# Antibody Fv design against a Chitinophaga response regulator

The target is a response regulator transcription factor from Chitinophaga, possibly a single domain of the full protein.

Target sequence: MKRILVIEDDLLMIHVVELIIQKEGHHADLAYNGKEAAMLLGTYDYDLVIADLKLPFPYLDDLSAQLRNQRARRPMPVILVLPAYFVMDSISSWFGMEAEEIIIRPFSPVELTSKIQALLN

The binder is an antibody Fv with a heavy chain (HC) and a light chain (LC), each numbered sequentially.

Starting design: VH: EVQLVQSGAEVKKPGASVKVSCKASGYPFFLYYMHWVRQAPGQGLEWMGRILAIDGKTNYAQKFQGRVTMTRDTSISTAYMELSRLRSDDTAVYYCARSRLFYWGQGTLVTVSS VL: QSVLTQPPSVSEAPRQRVTISCSGSSSDMDGKSIHWYQQLPGKAPKLLIYYGDRRRAGVSDRFSGSKSGTSASLAISGLQSEDEADYYCAALDDIRGTVVFGGGTKLTVL

The predicted pose of the binder on its target:
């Protein structure tokens, strides 16, 4: 059993992702915004982070910096979830971190499941 | 299935340049970094740099700064590495590898000889 | 440019266990993602272990990794002749976006 942080502000989507994680036999902590994500990252060590990048700037910059610092202390893979359309300048700090996998919305449960399996075994 | 297919072997003279290609398939090419790593005969692996496909931003190892140029063409999902002012000690197999070096190309032998 | 320290060669009998070490300065190792690669003769490197101890999908459970401080280890149990290869560690710097490889270790199965 692994511990996964899900950062997503859409109430339906976050629980769909939680169900996918639970079906794979893992534990999900849910953060609905950057402030909750920062608190959870400061409290627990995670084996995987799934971060939806539609959150408002500058929360994305603060969160990317904190996540980068967490990876430097205890490495873990990151899956980025991107909207179909995005402005590069608004998320450029996240590409500096070199995520392991990236998913563009919309995505299927099968696609997310396969990326989780590839990263967590 | 992620695949990275590199261009064929090259023979060059000292002072020339070489441009190696790496064609990607099986993933959204524009979202990922491509790394370049070389290996001289009988030697270890040596990181040369990386390029982010979407914006072309690069990070080069200090040893290659000024001689290496990494580019890409997102319309054909292909990354390129060009090394200029070649010397005999640049003889090596050159590899491309996707983000976090999880997937590797087959390698391209570049021989520099007079 | 730094290079992580690995023994140049190791050897062991079939069905035995071997470990390959990887070490460096704190600046080369602290806070870095440590990966291990197998390179068969004439082939591209193949990722075995990432983040110190995570086995890539499809890699035999005979391979395991660990990291402590400025040192990391790859262990191979139940040695087989097809394990004869060169093995490399790599340290990935998430902040600078750089990679440092070890010098490589040639494994011989006697």
């Amino acid at each position: 059993m692994k511990r996964i942080l899900v950062i997503e502000d859409d109430l339906l989507m976050i629980h769909v992702v939680e169900l996918i994680i639970q079906k794979e036999g893992h534990h999900a902590d849910l953060a609905y915004n950057g402030k909750e994500a920062a608190m959870l990252l400061g409290t627990y060590d995670y084996d995987l982070v799934i971060a939806d990048l539609k959150l408002p700037f500058p929360y994305l910059d603060d969160l990317s910096a904190q996540l980068r610092n967490q990876r430097a202390r205890r490495p873990m893979p990151v899956i980025l979830v991107l909207p179909a359309y995005f402005v590069m300048d608004s998320i450029s700090s996240w590409f500096g971190m070199e995520a392991e996998e990236i998913i563009i919305r919309p995505f299927s449960p099968v696609e997310l499941t396969s990326k989780i399996q590839a990263l967590l075994n | 299935e992620v695949q990275l297919v590199q261009s064929g072997a090259e023979v060059k003279k000292p002072g020339a340049s070489v441009k190696v290609s790496c064609k990607a398939s099986g993933y959204p090419f524009f979202l990922y970094y491509m790394h370049w790593v070389r290996q001289a005969p009988g030697q270890g692996l040596e990181w040369m740099g990386r390029i982010l496909a979407i914006d072309g931003k690069t990070n080069y190892a200090q040893k290659f700064q000024g001689r290496v140029t990494m580019t890409r063409d997102t319309s054909i999902s292909t990354a390129y590495m060009e090394l200029s002012r070649l010397r005999s000690d640049d003889t090596a197999v050159y590899y491309c590898a996707r983000s976090r070096l999880f997937y590797w190309g087959q390698g391209t032998l570049v021989t520099v000889s007079s | 440019q730094s290079v992580l320290t690995q023994p140049p060669s190791v050897s062991e009998a079939p069905r035995q266990r071997v470990t390959i070490s990887c070490s460096g300065s704190s600046s080369d190792m602290d806070g870095k993602s440590i990966h291990w690669y197998q390179q068969l003769p004439g082939k591209a490197p193949k990722l075995l272990i990432y983040y110190g101890d995570r086995r890539r999908a499809g890699v035999s459970d005979r391979f395991s990794g660990s990291k402590s401080g400025t040192s990391a280890s790859l262990a191979i149990s139940g040695l087989q002749s097809e394990d004869e290869a060169d093995y490399y560690c790599a340290a990935l710097d998430d902040i600078r976006g750089t990679v440092v490889f070890g010098g490589g270790t040639k494994l011989t199965v006697l």

The site centers on the acidic target residues Glu98, Glu100 and Glu101. The HC also covers a hydrophobic patch including target Phe86, Met88, Phe95 and Ile102, while the LC reaches target Asp47, Arg71, Pro75 and Leu119. All structures here are predicted, and every outcome is computed from them rather than measured.

## Step 1: HC Y33N and S99Y

HC Tyr33, in CDR-H1, lies against target Phe95 and Glu98 and hydrogen-bonds to the Phe95 backbone. HC Ser99, in CDR-H3, also touches Glu98.

The pair ranks far below the starting design, and no reliable binding pose emerges. Losing a ring at 33 or crowding position 99 could each be responsible.

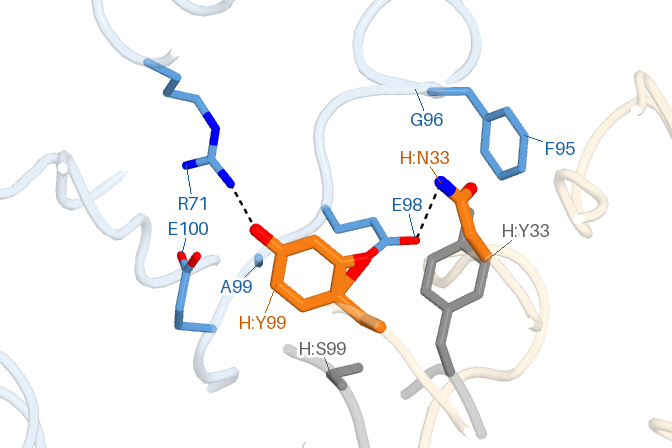
HC Y33N and S99Y near target Phe95, Glu98 and Glu100, with old side chains gray, new ones orange and target residues blue. Only one of the repeated predictions is pictured each time, with dashes for its possible hydrogen bonds; a bond that most other predictions lack is treated as absent in the text.

## Step 2: HC Y33I

This mutation alone replaces the tyrosine that contacts target Phe95 and Glu98.

The modelled interface deteriorates sharply, and the Fv cannot be placed with confidence. Isoleucine is hydrophobic but has neither a flat ring nor a side-chain hydrogen-bond donor, which suggests that hydrophobicity is not enough here.

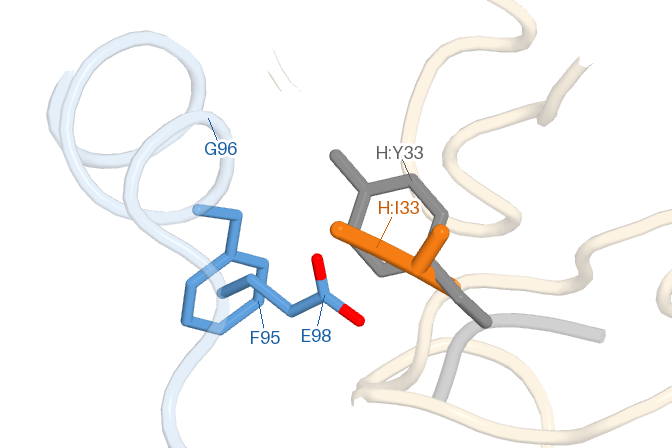
HC Y33I beside target Phe95, Gly96 and Glu98.

## Step 3: HC F30Q and S99T

HC Phe30, in CDR-H1, has no consistent contact with the target, while HC Ser99 rests against target Glu98.

The variant outperforms the start in silico and becomes the running best. Gln30 also makes no lasting contact, and Thr99 still meets Glu98. Threonine's extra methyl may fill space, but the contacts neither explain the gain nor show which mutation supplies it.

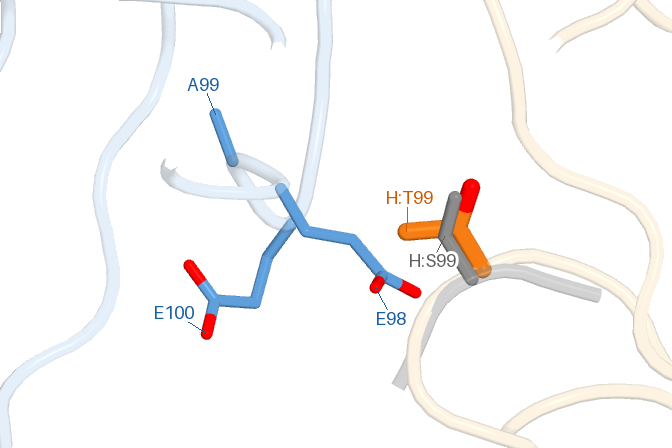
HC S99T near target Glu98, Ala99 and Glu100.

## Step 4: HC I54A and LC R55Y

HC Ile54, in CDR-H2, covers target Phe86 and Met88. LC Arg55, in CDR-L2, only grazes target Asn121.

These mutations are expected to reduce affinity and are dropped. Ala54 keeps Met88 but loses Phe86, while Tyr55 hydrogen-bonds to Asn121 through its backbone, a bond that needs no particular side chain. Thinner hydrophobic coverage is a plausible cause, though neither mutation is tested alone.

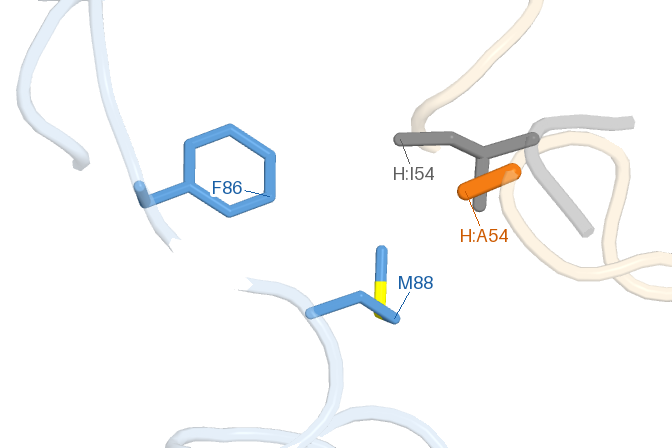
HC I54A beside target Phe86 and Met88.

## Step 5: HC Y33G and LC R54I

HC Tyr33 hydrogen-bonds to the target Phe95 backbone and touches Glu98. LC Arg54, in CDR-L2, forms a salt bridge and a hydrogen bond with target Asp47, close to the like-charged target Arg74.

The combination ranks far lower than the running best and yields no dependable pose. Given step 2, removing the ring might suffice to explain this, so the cost of losing the arginine is unknown.

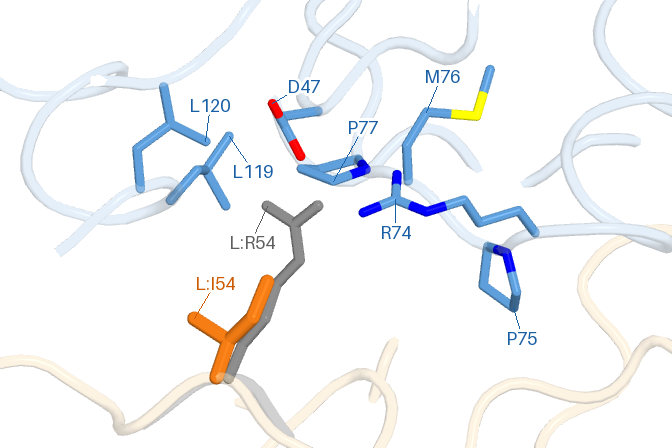
LC R54I, overlaid on the earlier design's pose, near target Asp47, Arg74 and Pro77.

## Step 6: HC Y32W

HC Tyr32, in CDR-H1, lies against target Glu101 and Ile102, hydrogen-bonding to the glutamate and to the isoleucine's backbone.

Tryptophan is predicted to impair binding severely, leaving the pose uncertain. Its larger ring lacks a hydroxyl and probably cannot reproduce tyrosine's fit against this target strand.

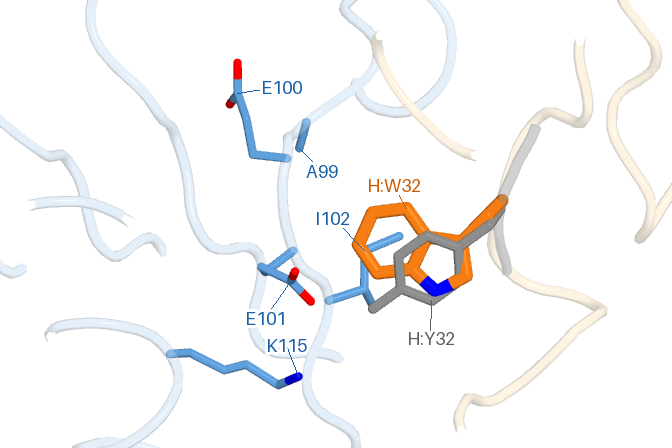
HC Y32W, overlaid on the earlier design's pose, near target Glu101, Ile102 and Lys115.

## Step 7: HC T99K

HC Thr99 sits against target Glu98, in the acidic center of the site.

With lysine there, the design ranks lower and is set aside. Lys99 reaches target Glu100 and forms a salt bridge with Glu101, and new contacts appear at target Met88 and Arg71. However, HC Tyr32 and Arg98 lose their bonds to Glu101, and HC Tyr33 loses its bond to Phe95. The long side chain appears to displace established partners.

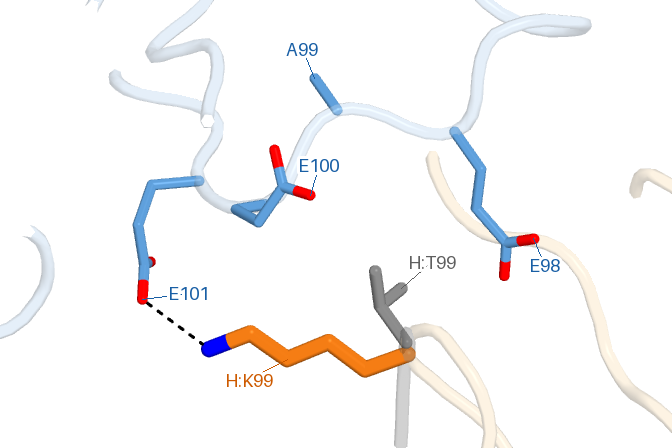
HC T99K among target Glu98, Glu100 and Glu101.

## Step 8: HC Y33W and R100K

HC Tyr33 contacts target Phe95 and Glu98. HC Arg100, in CDR-H3, forms a salt bridge with target Glu100 and a backbone hydrogen bond to Glu98, near the positive target Arg71.

The modelled interface improves, making this the running best. Both new residues keep the same contacts, so the reason is unclear. Tryptophan offers a broader ring that can still donate a hydrogen bond, and lysine preserves the charge, but their contributions cannot be separated.

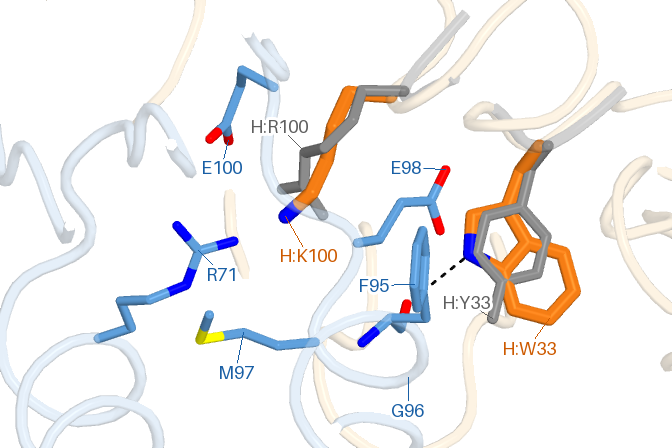
HC Y33W and R100K near target Arg71, Phe95, Glu98 and Glu100.

## Step 9: HC L52F and LC D94F

HC Leu52, in CDR-H2, touches target Phe95. LC Asp94, in CDR-L3, forms a salt bridge with target Arg71.

This variant underperforms by a wide margin in silico. Phe52 adds contact with target Met88, and Phe94 lies against target Arg71, Pro75 and Met76. Yet the Arg71 salt bridge is gone, as is the one between HC Lys100 and target Glu100. The added nonpolar contact seems a poor trade for these charge pairs, though either mutation could be responsible.

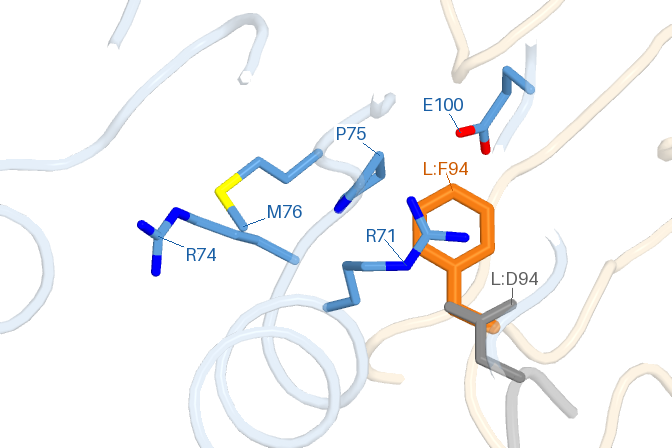
LC D94F near target Arg71, Pro75 and Met76.

## Step 10: HC W33F and T99A

HC Trp33 hydrogen-bonds to the target Phe95 backbone, and both it and HC Thr99 touch target Glu98.

Together the mutations are predicted to impair binding, so the running best stands. Both new residues still meet Glu98, but phenylalanine cannot make the hydrogen bond. That loss may explain the decline, although the smaller Ala99 could contribute.

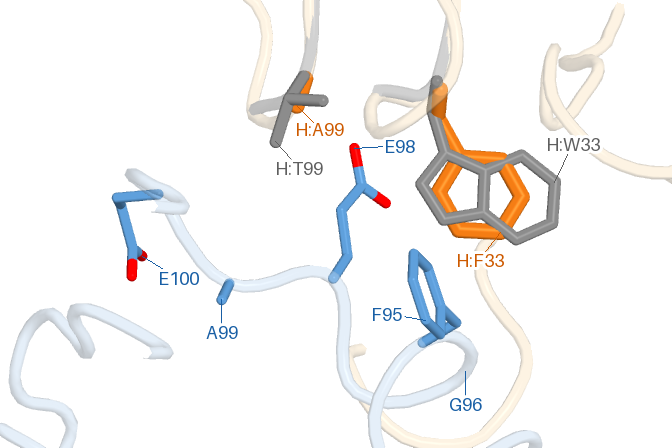
HC W33F and T99A near target Phe95, Glu98 and Glu100.

## Step 11: HC Y32R

HC Tyr32 holds its hydrogen bonds to target Glu101 and the Ile102 backbone.

Arginine is expected to reduce affinity greatly. It touches Ile102 but bonds to the backbone of target Ala99 and Glu100 instead of pairing with Glu101, and HC Arg98 loses its salt bridge to Glu101. Together with step 6, this suggests that the position depends on tyrosine's particular geometry.

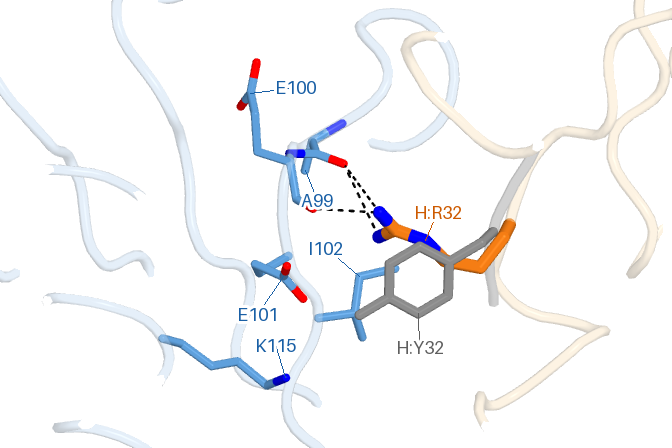
HC Y32R near target Ala99, Glu100, Glu101 and Ile102.

## Step 12: HC F102M

HC Phe102, in CDR-H3, lies against target Glu100 and Leu119.

The ranking is essentially unchanged, and phenylalanine stays. Met102 keeps only the Leu119 contact, and HC Lys100 loses its salt bridge. Meanwhile LC Arg55 gains a backbone bond to target Asn121, and LC Arg54 no longer sits near target Arg74. These shifts may cancel out.

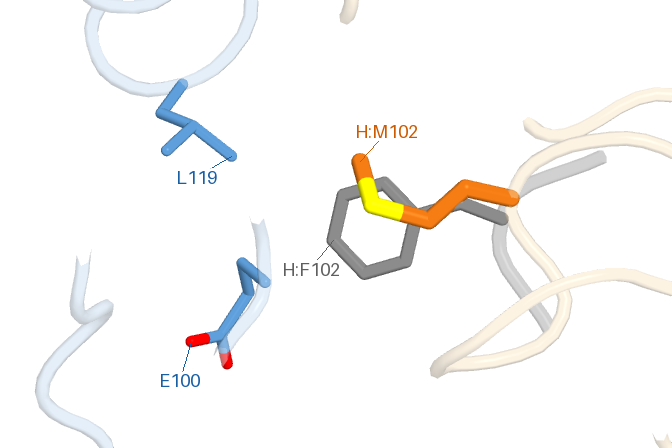
HC F102M beside target Glu100 and Leu119.

## Step 13: LC S33G

LC Ser33, in CDR-L1, makes only glancing contact with target Pro75.

Glycine is predicted to improve binding and is carried forward. It too merely brushes Pro75, but LC Arg54 now rests against target Pro77. Removing the side chain may let neighboring loops settle, an indirect effect that the contacts only hint at.

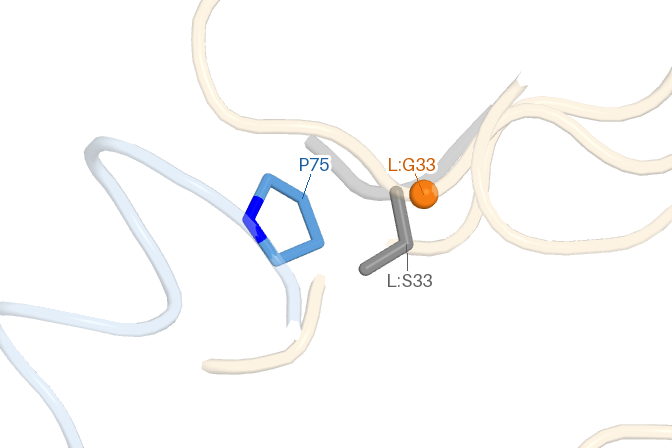
LC S33G near target Pro75.

## Step 14: LC Y50I

LC Tyr50, a framework residue, touches target Leu119 and hydrogen-bonds to the backbone of target Ala118 and Leu119.

The variant ranks higher and becomes the running best. Ile50 keeps the nonpolar contact, while LC Arg54 and Arg56 take over the backbone bonds to Leu119 and Ala118, respectively. The shorter side chain probably lets CDR-L2 approach the helix end, even though Arg54 now lies near the like-charged target Lys2.

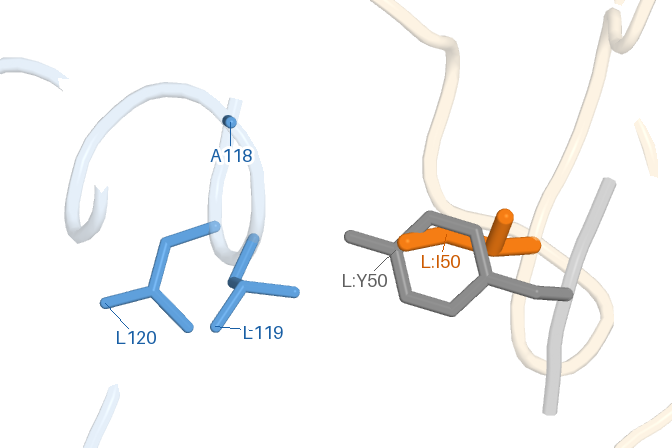
LC Y50I beside target Ala118, Leu119 and Leu120.

## Final design

The best design overall carries HC F30Q, Y33W, S99T and R100K with LC S33G and Y50I. It ranks far above the start, and its interface is predicted with confidence.

Final design: VH: EVQLVQSGAEVKKPGASVKVSCKASGYPFQLYWMHWVRQAPGQGLEWMGRILAIDGKTNYAQKFQGRVTMTRDTSISTAYMELSRLRSDDTAVYYCARTKLFYWGQGTLVTVSS VL: QSVLTQPPSVSEAPRQRVTISCSGSSSDMDGKGIHWYQQLPGKAPKLLIIYGDRRRAGVSDRFSGSKSGTSASLAISGLQSEDEADYYCAALDDIRGTVVFGGGTKLTVL

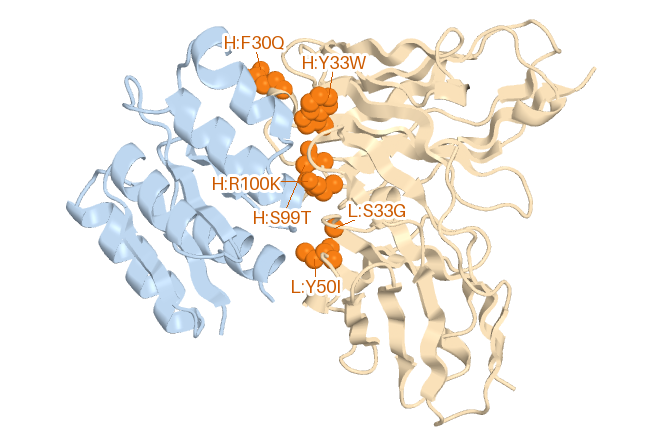
The final complex, with the target pale blue, the binder pale orange and side chains that differ from the start as orange spheres.

## What the target wants

The predictions favor an intact polar network around the target glutamates: HC His35 and Arg50 at Glu98, HC Lys100 and LC Tyr51 at Glu100, and HC Tyr32 and Arg98 at Glu101. HC 32 does best as tyrosine, HC 33 as an aromatic that donates a hydrogen bond, and HC 99 as a small residue such as threonine.

Around this center, the favored designs keep aliphatic HC Leu31, Leu52 and Ile54 on the hydrophobic patch, with LC Asp94 paired to target Arg71 and LC Arg54 to target Asp47. Much of this support comes from paired mutations or unmutated positions. Single mutations support glycine at LC 33 and isoleucine at LC 50.

The models argue against removing the ring at HC 33, swapping HC Tyr32 for tryptophan or arginine, and adding bulk or charge that displaces existing salt bridges and hydrogen bonds.